Mutating a Minibinder Against a Streptomyces DUF4062 Protein

The surface covered by this 73-residue minibinder lay on a DUF4062 domain-containing protein from Streptomyces. It consisted mainly of a loop bearing a phenylalanine between two glycines, and an adjoining helix that presented tyrosine and valine side chains beside charged ones.

Target sequence: MRQLTVWHLGVTPAVSAEGQEHALYVAAEKDTLRQQLTGWLAGAGIPVLVVRGFGSQSYADVVHDRVTTDPRDAVLLVVGDFDCSGEDIERDWVARTGCWSHTERVLLTYEQVRAYELPATEGKHGDPRWPAFARRYGFDLRRPVQWEVEALEPAELRRLVLAAVDLYVDRDILARQVAREEDQRRALAAFLAGWGTAGGGTPA

Starting binder: SRLEELKRILRKAFPDKPKRGERLAEEIIEALETGEATLEEILAQLEFMIGGDTEDYQEVKEFLEEFVEELKQ

Computed backbone of the complex, before any changes:
Amino acid sequence: MRQLTVWHLGVTPAVSAEGQEHALYVAAEKDTLRQQLTGWLAGAGIPVLVVRGFGSQSYADVVHDRVTTDPRDAVLLVVGDFDCSGEDIERDWVARTGCWSHTERVLLTYEQVRAYELPATEGKHGDPRWPAFARRYGFDLRRPVQWEVEALEPAELRRLVLAAVDLYVDRDILARQVAREEDQRRALAAFLAGWGTAGGGTPA
Amino acid sequence: SRLEELKRILRKAFPDKPKRGERLAEEIIEALETGEATLEEILAQLEFMIGGDTEDYQEVKEFLEEFVEELKQ
Repeated sequence: MRQLTVWHLGVTPAVSAEGQEHALYVAAEKDTLRQQLTGWLAGAGIPVLVVRGFGSQSYADVVHDRVTTDPRDAVLLVVGDFDCSGEDIERDWVARTGCWSHTERVLLTYEQVRAYELPATEGKHGDPRWPAFARRYGFDLRRPVQWEVEALEPAELRRLVLAAVDLYVDRDILARQVAREEDQRRALAAFLAGWGTAGGGTPA
Repeated sequence: SRLEELKRILRKAFPDKPKRGERLAEEIIEALETGEATLEEILAQLEFMIGGDTEDYQEVKEFLEEFVEELKQ
């Protein structure tokens, strides 16, 4: 009998994460990236937070309160573009939320840009963060560059995200929770089918 | 006003901290009017904050959809 993986089962995020050692979250720098990540991570109980775009302090405060309600160590995995502004935006948001035991950028890194030979796009001229960023990585100060996470093929992006998530997820715990939810869903469906027949239908 | 109506909705969505709901309403209206954020970006954050399966989220979503249509004329 073929074993079902947790990535193929439709379960609620909160229940799927039950019993895990870490409270795992993923930060997306853009809403389109958030939508992709949410679709891939829905079965594992991993919330995806938007960091860029709408920089509400009220949002940061709610994130803090929500995350600190969970007694587990909170881990934030960050997915976003490799550019000079992204490092500062991430650092500021992490500090403002102030609720993470560990944070880690898993995409895009300098190493990935080099390893995949990703094409650069033109960076923002006149961004005050560019000179320090360029010196740190050895870029030409006169030619701003940046890399968008979308330069990776979607299948490769998904693979890298899931590989990073896998380091923090106990698969045996997740598989048992998914199996338990599937049994509960099946029992509910059987109850509802019996309700219909008791209410006026004939059994098939 | 539209802002005051949104404040009413968000005070209800944050009953333990109604002033947070009011400040969020101000931030949302400003962001939409200036174009600093899209409706989709705001709804994604609201879904996390309020819970996407709640009546409060649906109420604010419908309000903001109507508000954005008004901005388009």

The binder's second helix ran from target D65 to target F54, while its third helix met F54, Y59 and neighbouring target residues. All structures and outcomes here came from computation, and none was measured in an experiment. Each mutant was made from the baseline, the best design up to that point, and compared with it. Mutations always refer to the binder.

Mutant 1. M49V/D53E changed a third-helix methionine that touched target Y59 and V62 and made a backbone hydrogen bond to target R66, along with a loop aspartate that had no lasting contact. The pair was predicted to shift binding favorably, and the mutant became the baseline. The binder settled into a different position, where V49 met target Y59, V62 and V63 without the bond to R66, and binder F14 reached target V62. Binder E53 remained unengaged. Compact valine may have fitted this hydrophobic patch better, although neither mutation was tested alone.

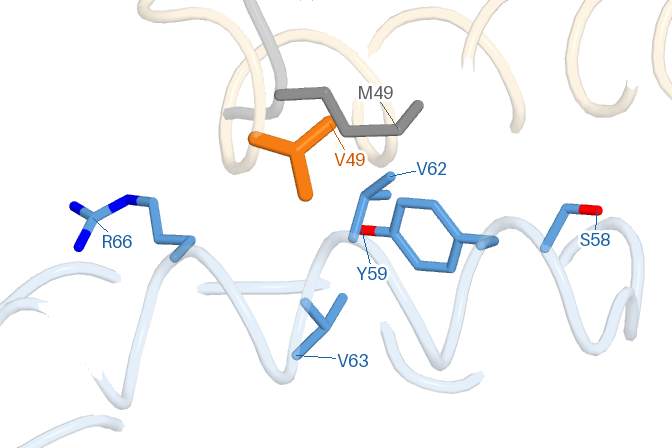
M49V beside target Y59, V62, V63 and R66, with the old side chain gray, the new one orange and target residues blue. Only one of the repeated predictions is pictured each time, with dashes for its possible hydrogen bonds; the description keeps to bonds found in a majority of the models.

Mutant 2. E41N/Q45M altered two residues of the third helix. Binder E41 had rested against target G53, while binder Q45 had touched target G53, F54 and Y59, hydrogen bonding to the F54 backbone and, through its own backbone, to Y59. With these mutations, the predicted affinity fell. Binder N41 only grazed the target, and M45 stayed against target F54 and Y59 but made neither hydrogen bond. The missing bonds were a plausible cause, though N41 could have contributed.

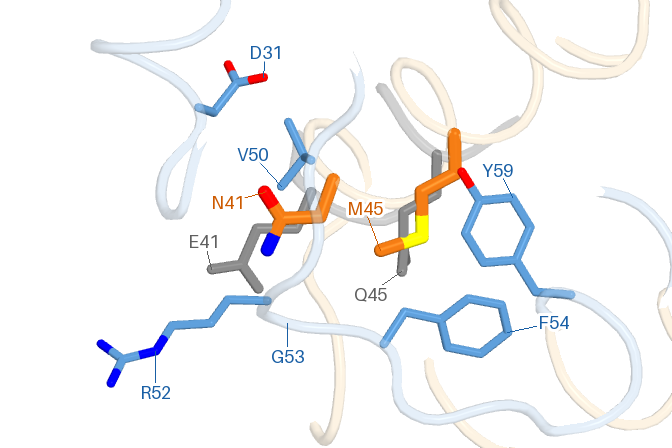
E41N/Q45M with target D31, R52, G53, F54 and Y59.

Mutant 3. I42L/Q45M combined the same glutamine replacement with a change to a third-helix isoleucine that lay against target F54. There was reason to expect weaker binding. Binder L42 still met that ring, but M45 again lacked the hydrogen bonds, and binder L24 and F48 parted from target F54 and V67, respectively. Suspicion fell on the mutation shared with mutant 2.

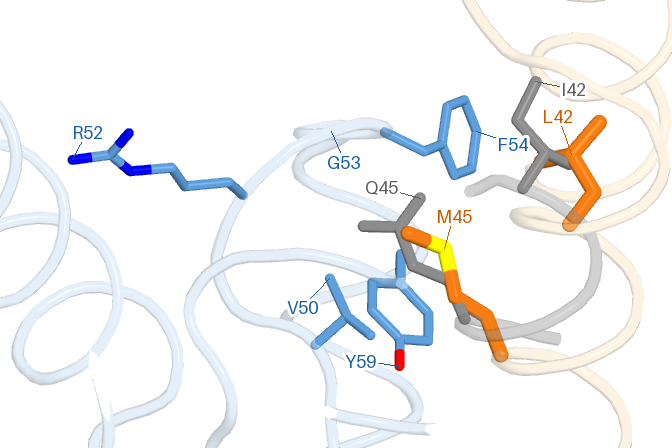
I42L/Q45M with target G53, F54 and Y59.

Mutant 4. Q45M alone removed the amide that bonded to the backbone of target F54. The modelled complex seemed more loosely bound. Binder M45 touched target F54 and Y59, but binder L24 and I28 lost F54, and a new salt bridge from binder E41 to target R52 did not make up the difference. Methionine resembles glutamine in size but is a poor partner for backbone polar groups, which probably explained the loss.

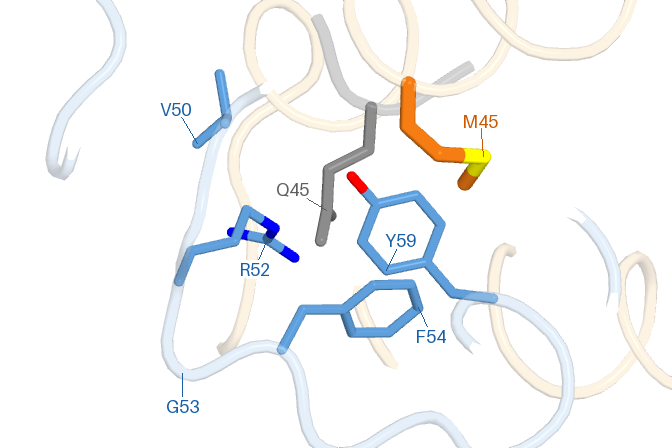
Q45M with target R52, G53, F54 and Y59.

Mutant 5. L24A/V49M shortened a second-helix leucine that touched target F54, S58 and Y59, and restored methionine where valine had met target Y59, V62 and V63. Carrying both, the design was predicted to be a weaker binder than the baseline. Binder A24 kept only target F54, while M49 spread across target F54, S58, Y59 and V62. Binder F14 also lost target V62. Either mutation might have disturbed the hydrophobic fit.

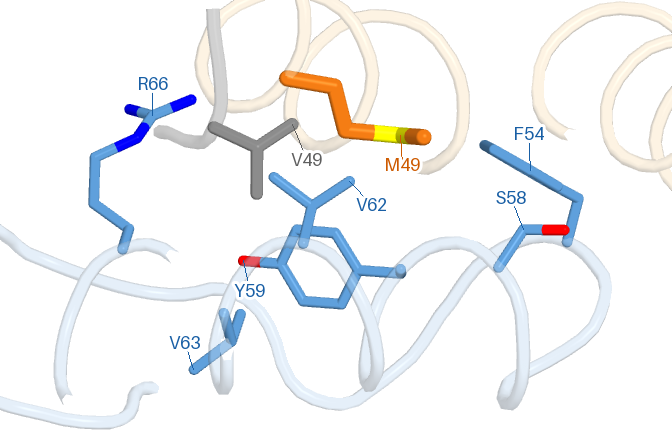
V49M with target F54, S58, Y59, V62 and V63.

Mutant 6. L24A by itself trimmed the leucine lying against target F54, S58 and Y59. Placed in the baseline, it caused a large unfavorable shift in computed binding. Alanine again reached only target F54, suggesting that leucine's bulk was needed to span the target's loop and helix. The milder loss in mutant 5 hinted that the long methionine at binder position 49 had partly filled the vacated space.

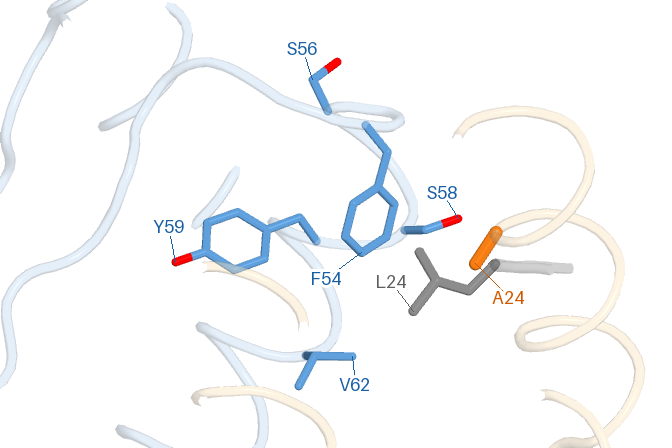
L24A with target F54, S58, Y59 and V62.

Mutant 7. E27Q/E53T removed two negative charges. Binder E27, in the second helix, had touched target F54 and S56 and hydrogen bonded to target S56 and S58, whereas binder E53 had no regular partner. With this pair, the modelled affinity dropped. Binder Q27 kept both serine bonds but left target F54, T53 stayed free, and binder Q45 lost its backbone bond to target Y59. A neutral amide may have held the hydroxyls less well than a carboxylate, but the two mutations were not separated.

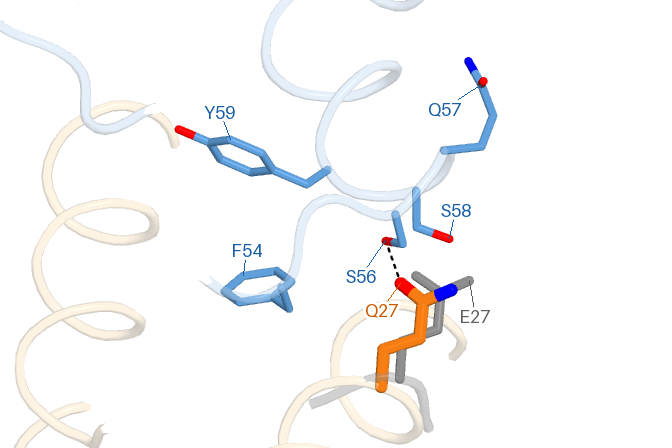
E27Q with target F54, S56 and S58.

Mutant 8. E47K reversed the charge of a third-helix residue that made no persistent contact with the target. The prediction gave reason to expect weaker binding. Lysine found no partner either, while binder Q45 lost its backbone bond to target Y59 and binder F48 lost target V63. Contacts at the mutated position did not explain the result.

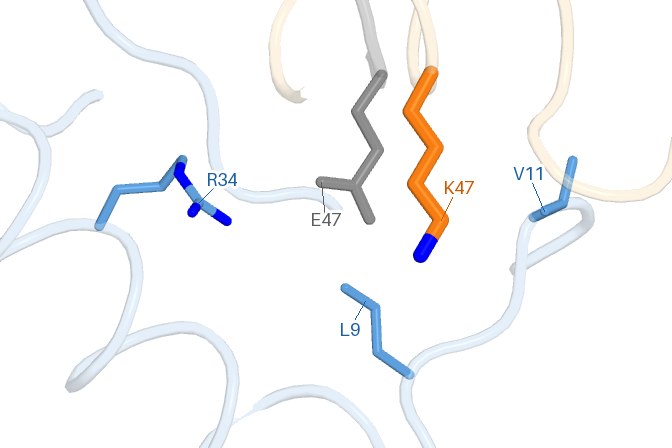
E47K with target L9, V11 and R34.

Mutant 9. R20I replaced a second-helix arginine that lay against target D61 and V62, hydrogen bonded to the D61 backbone and formed a salt bridge with target D65. Carrying it, the design was predicted to bind more strongly, and it became the baseline. Isoleucine only brushed target S58, D61 and V62, and binder E27 lost its bond to target S58, so the contacts offered no clear explanation. Perhaps arginine's polar interactions had not repaid the cost of ordering and desolvating its long side chain.

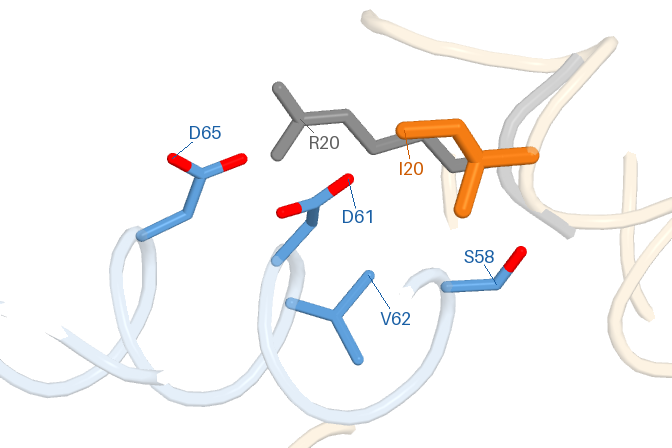
R20I with target S58, D61, V62 and D65.

Mutant 10. L24D put a carboxylate in place of the leucine, which now touched target F54, S58, Y59 and V62. The modelled complex seemed far more loosely bound. The binder moved, with D24 touching target F54 and hydrogen bonding to target S58, and the salt bridge from binder K17 to target D65 broke. Like alanine, aspartate left Y59 untouched, and it probably added the penalty of a charge among nonpolar groups.

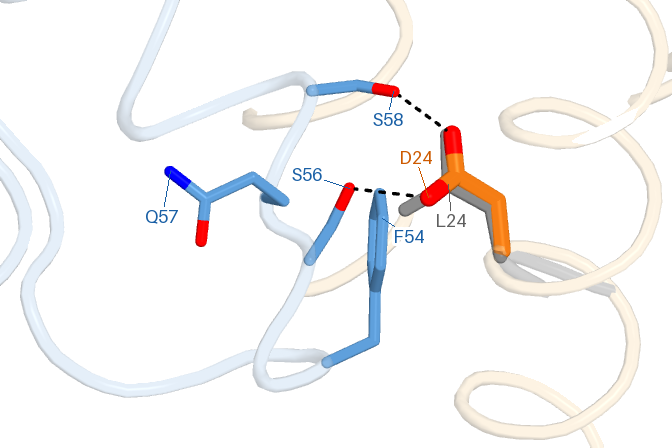
L24D with target F54, S56, Q57 and S58, the old binder overlaid on the new pose.

Mutant 11. E40G/Q45M changed a third-helix glutamate that skimmed target D31, together with the glutamine bonded to target F54 and Y59. In the baseline, the pair shifted predicted binding very unfavorably. Binder G40 remained marginal to the interface, and M45 lost both hydrogen bonds. Glycine tends to destabilize helices and may have deepened the loss seen with Q45M alone, although the baseline had changed since that test.

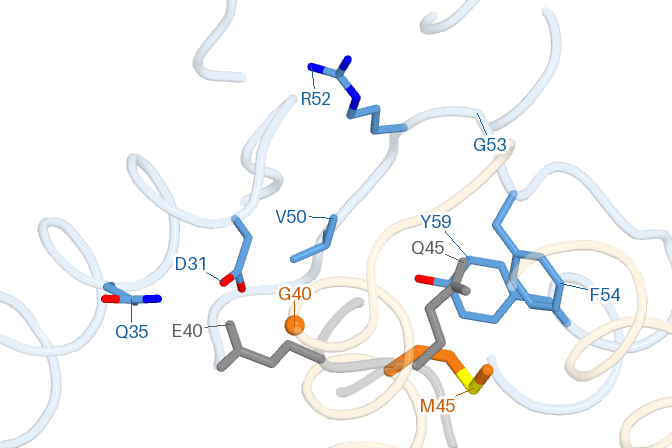
E40G/Q45M with target D31, Q35, G53, F54 and Y59.

Mutant 12. Q45M/V49M placed methionines on successive turns of the third helix, where glutamine had bonded to target F54 and Y59 and valine had met target Y59, V62 and V63. With both, the computed affinity fell steeply. In the repositioned binder, M49 regained its backbone bond to target R66 but lost V63, M45 made no hydrogen bonds, and L24 came away from target F54 and Y59. The two flexible side chains may have unsettled the centre of the interface.

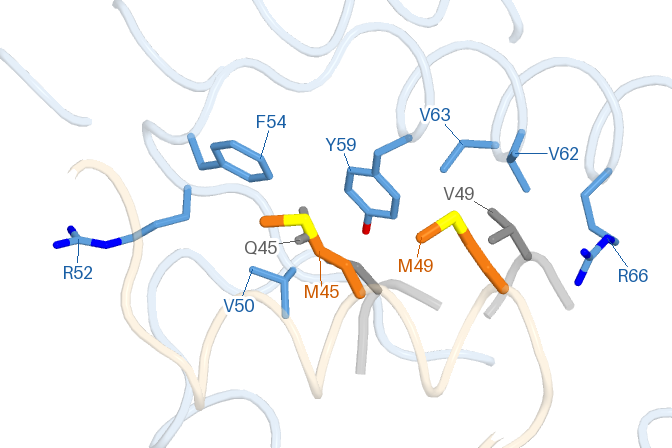
Q45M/V49M with target F54, Y59, V62, V63 and R66.

Mutant 13. L24A/I42V shrank two side chains that touched target F54, the leucine also reaching target S58, Y59 and V62. There was reason to expect much weaker binding. Both new residues contacted only F54, and binder E27 lost its hold on target S56. Since L24A alone had already produced a large predicted loss, little could be concluded about I42V.

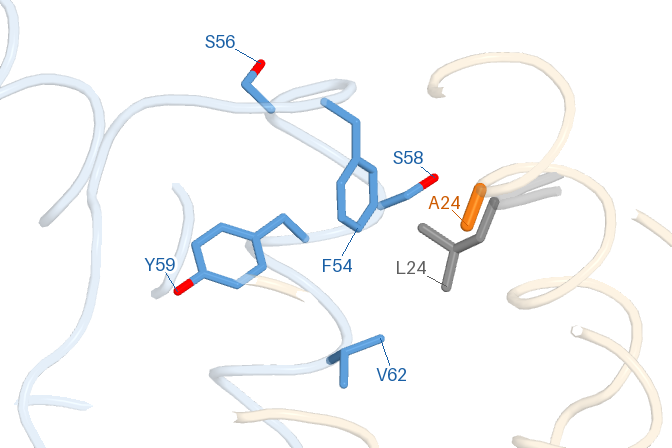
L24A with target F54, S56, S58, Y59 and V62.

Mutant 14. A37F/E41Q changed a loop alanine and a third-helix glutamate, both of which had rested against target G53. The modelled complex seemed more tightly bound, and this mutant became the baseline. Binder F37 covered target G53 and F54, Q41 turned to target D31, and binder L46 joined the group around F54. Glycine leaves the backbone accessible to a flat ring, which may have favored phenylalanine, but removing a negative charge near target D31 could also have helped.

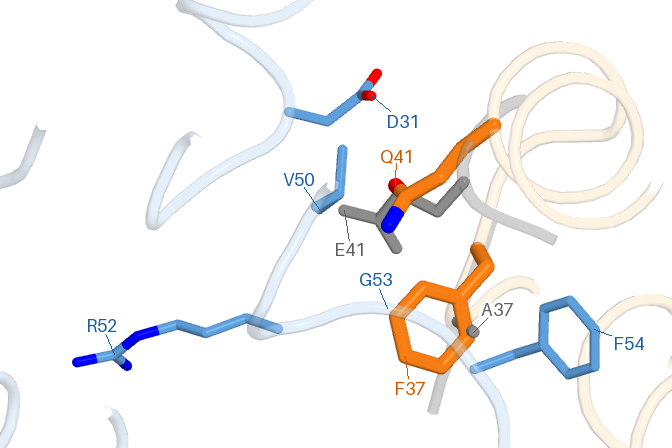
A37F/E41Q with target D31, R52, G53 and F54.

Mutant 15. L24A was made in this new setting, where the leucine touched target S58, Y59 and V62. Carrying it, the design was predicted to be a far weaker binder than the baseline. The binder changed position, A24 met only target F54, and binder Q45 lost its backbone bond to target Y59. The added contacts around the target loop apparently could not replace leucine's reach to the target helix.

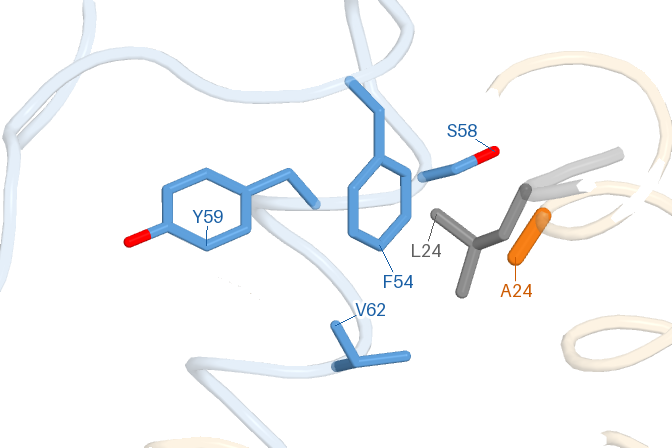
L24A with target F54, S58, Y59 and V62.

The best design overall was mutant 14, which carried R20I/A37F/E41Q/M49V/D53E. It was predicted to bind far better than the starting design, and its interface was modelled with confidence.

Final binder: SRLEELKRILRKAFPDKPKIGERLAEEIIEALETGEFTLEQILAQLEFVIGGETEDYQEVKEFLEEFVEELKQ

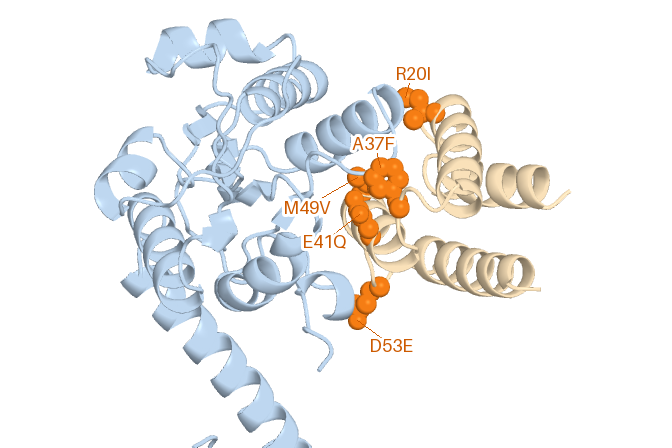
The final complex, with the target pale blue, the binder pale orange and side chains that differ from the start as orange spheres.

The predictions favored a binder that surrounded target F54 and covered target Y59, V62 and V63 with nonpolar side chains. The clearest preferences were for a bulky hydrophobic residue, leucine, at binder position 24, and for glutamine at position 45, whose amide could bond to the target's loop backbone. Binder I28, I42 and L46 enclosed the F54 ring, while binder F48 lay among target Y25, P47, L49, R66 and V67. Isoleucine was preferred to arginine at binder position 20. Support for the binder's aromatic F37, neutral Q41, compact V49, serine-bonding E27 and peripheral E53 came only from paired mutations. The changes to avoid, by these predictions, were a small or acidic residue at binder position 24, methionine at 45 and lysine at 47, with glycine at 40 also suspect.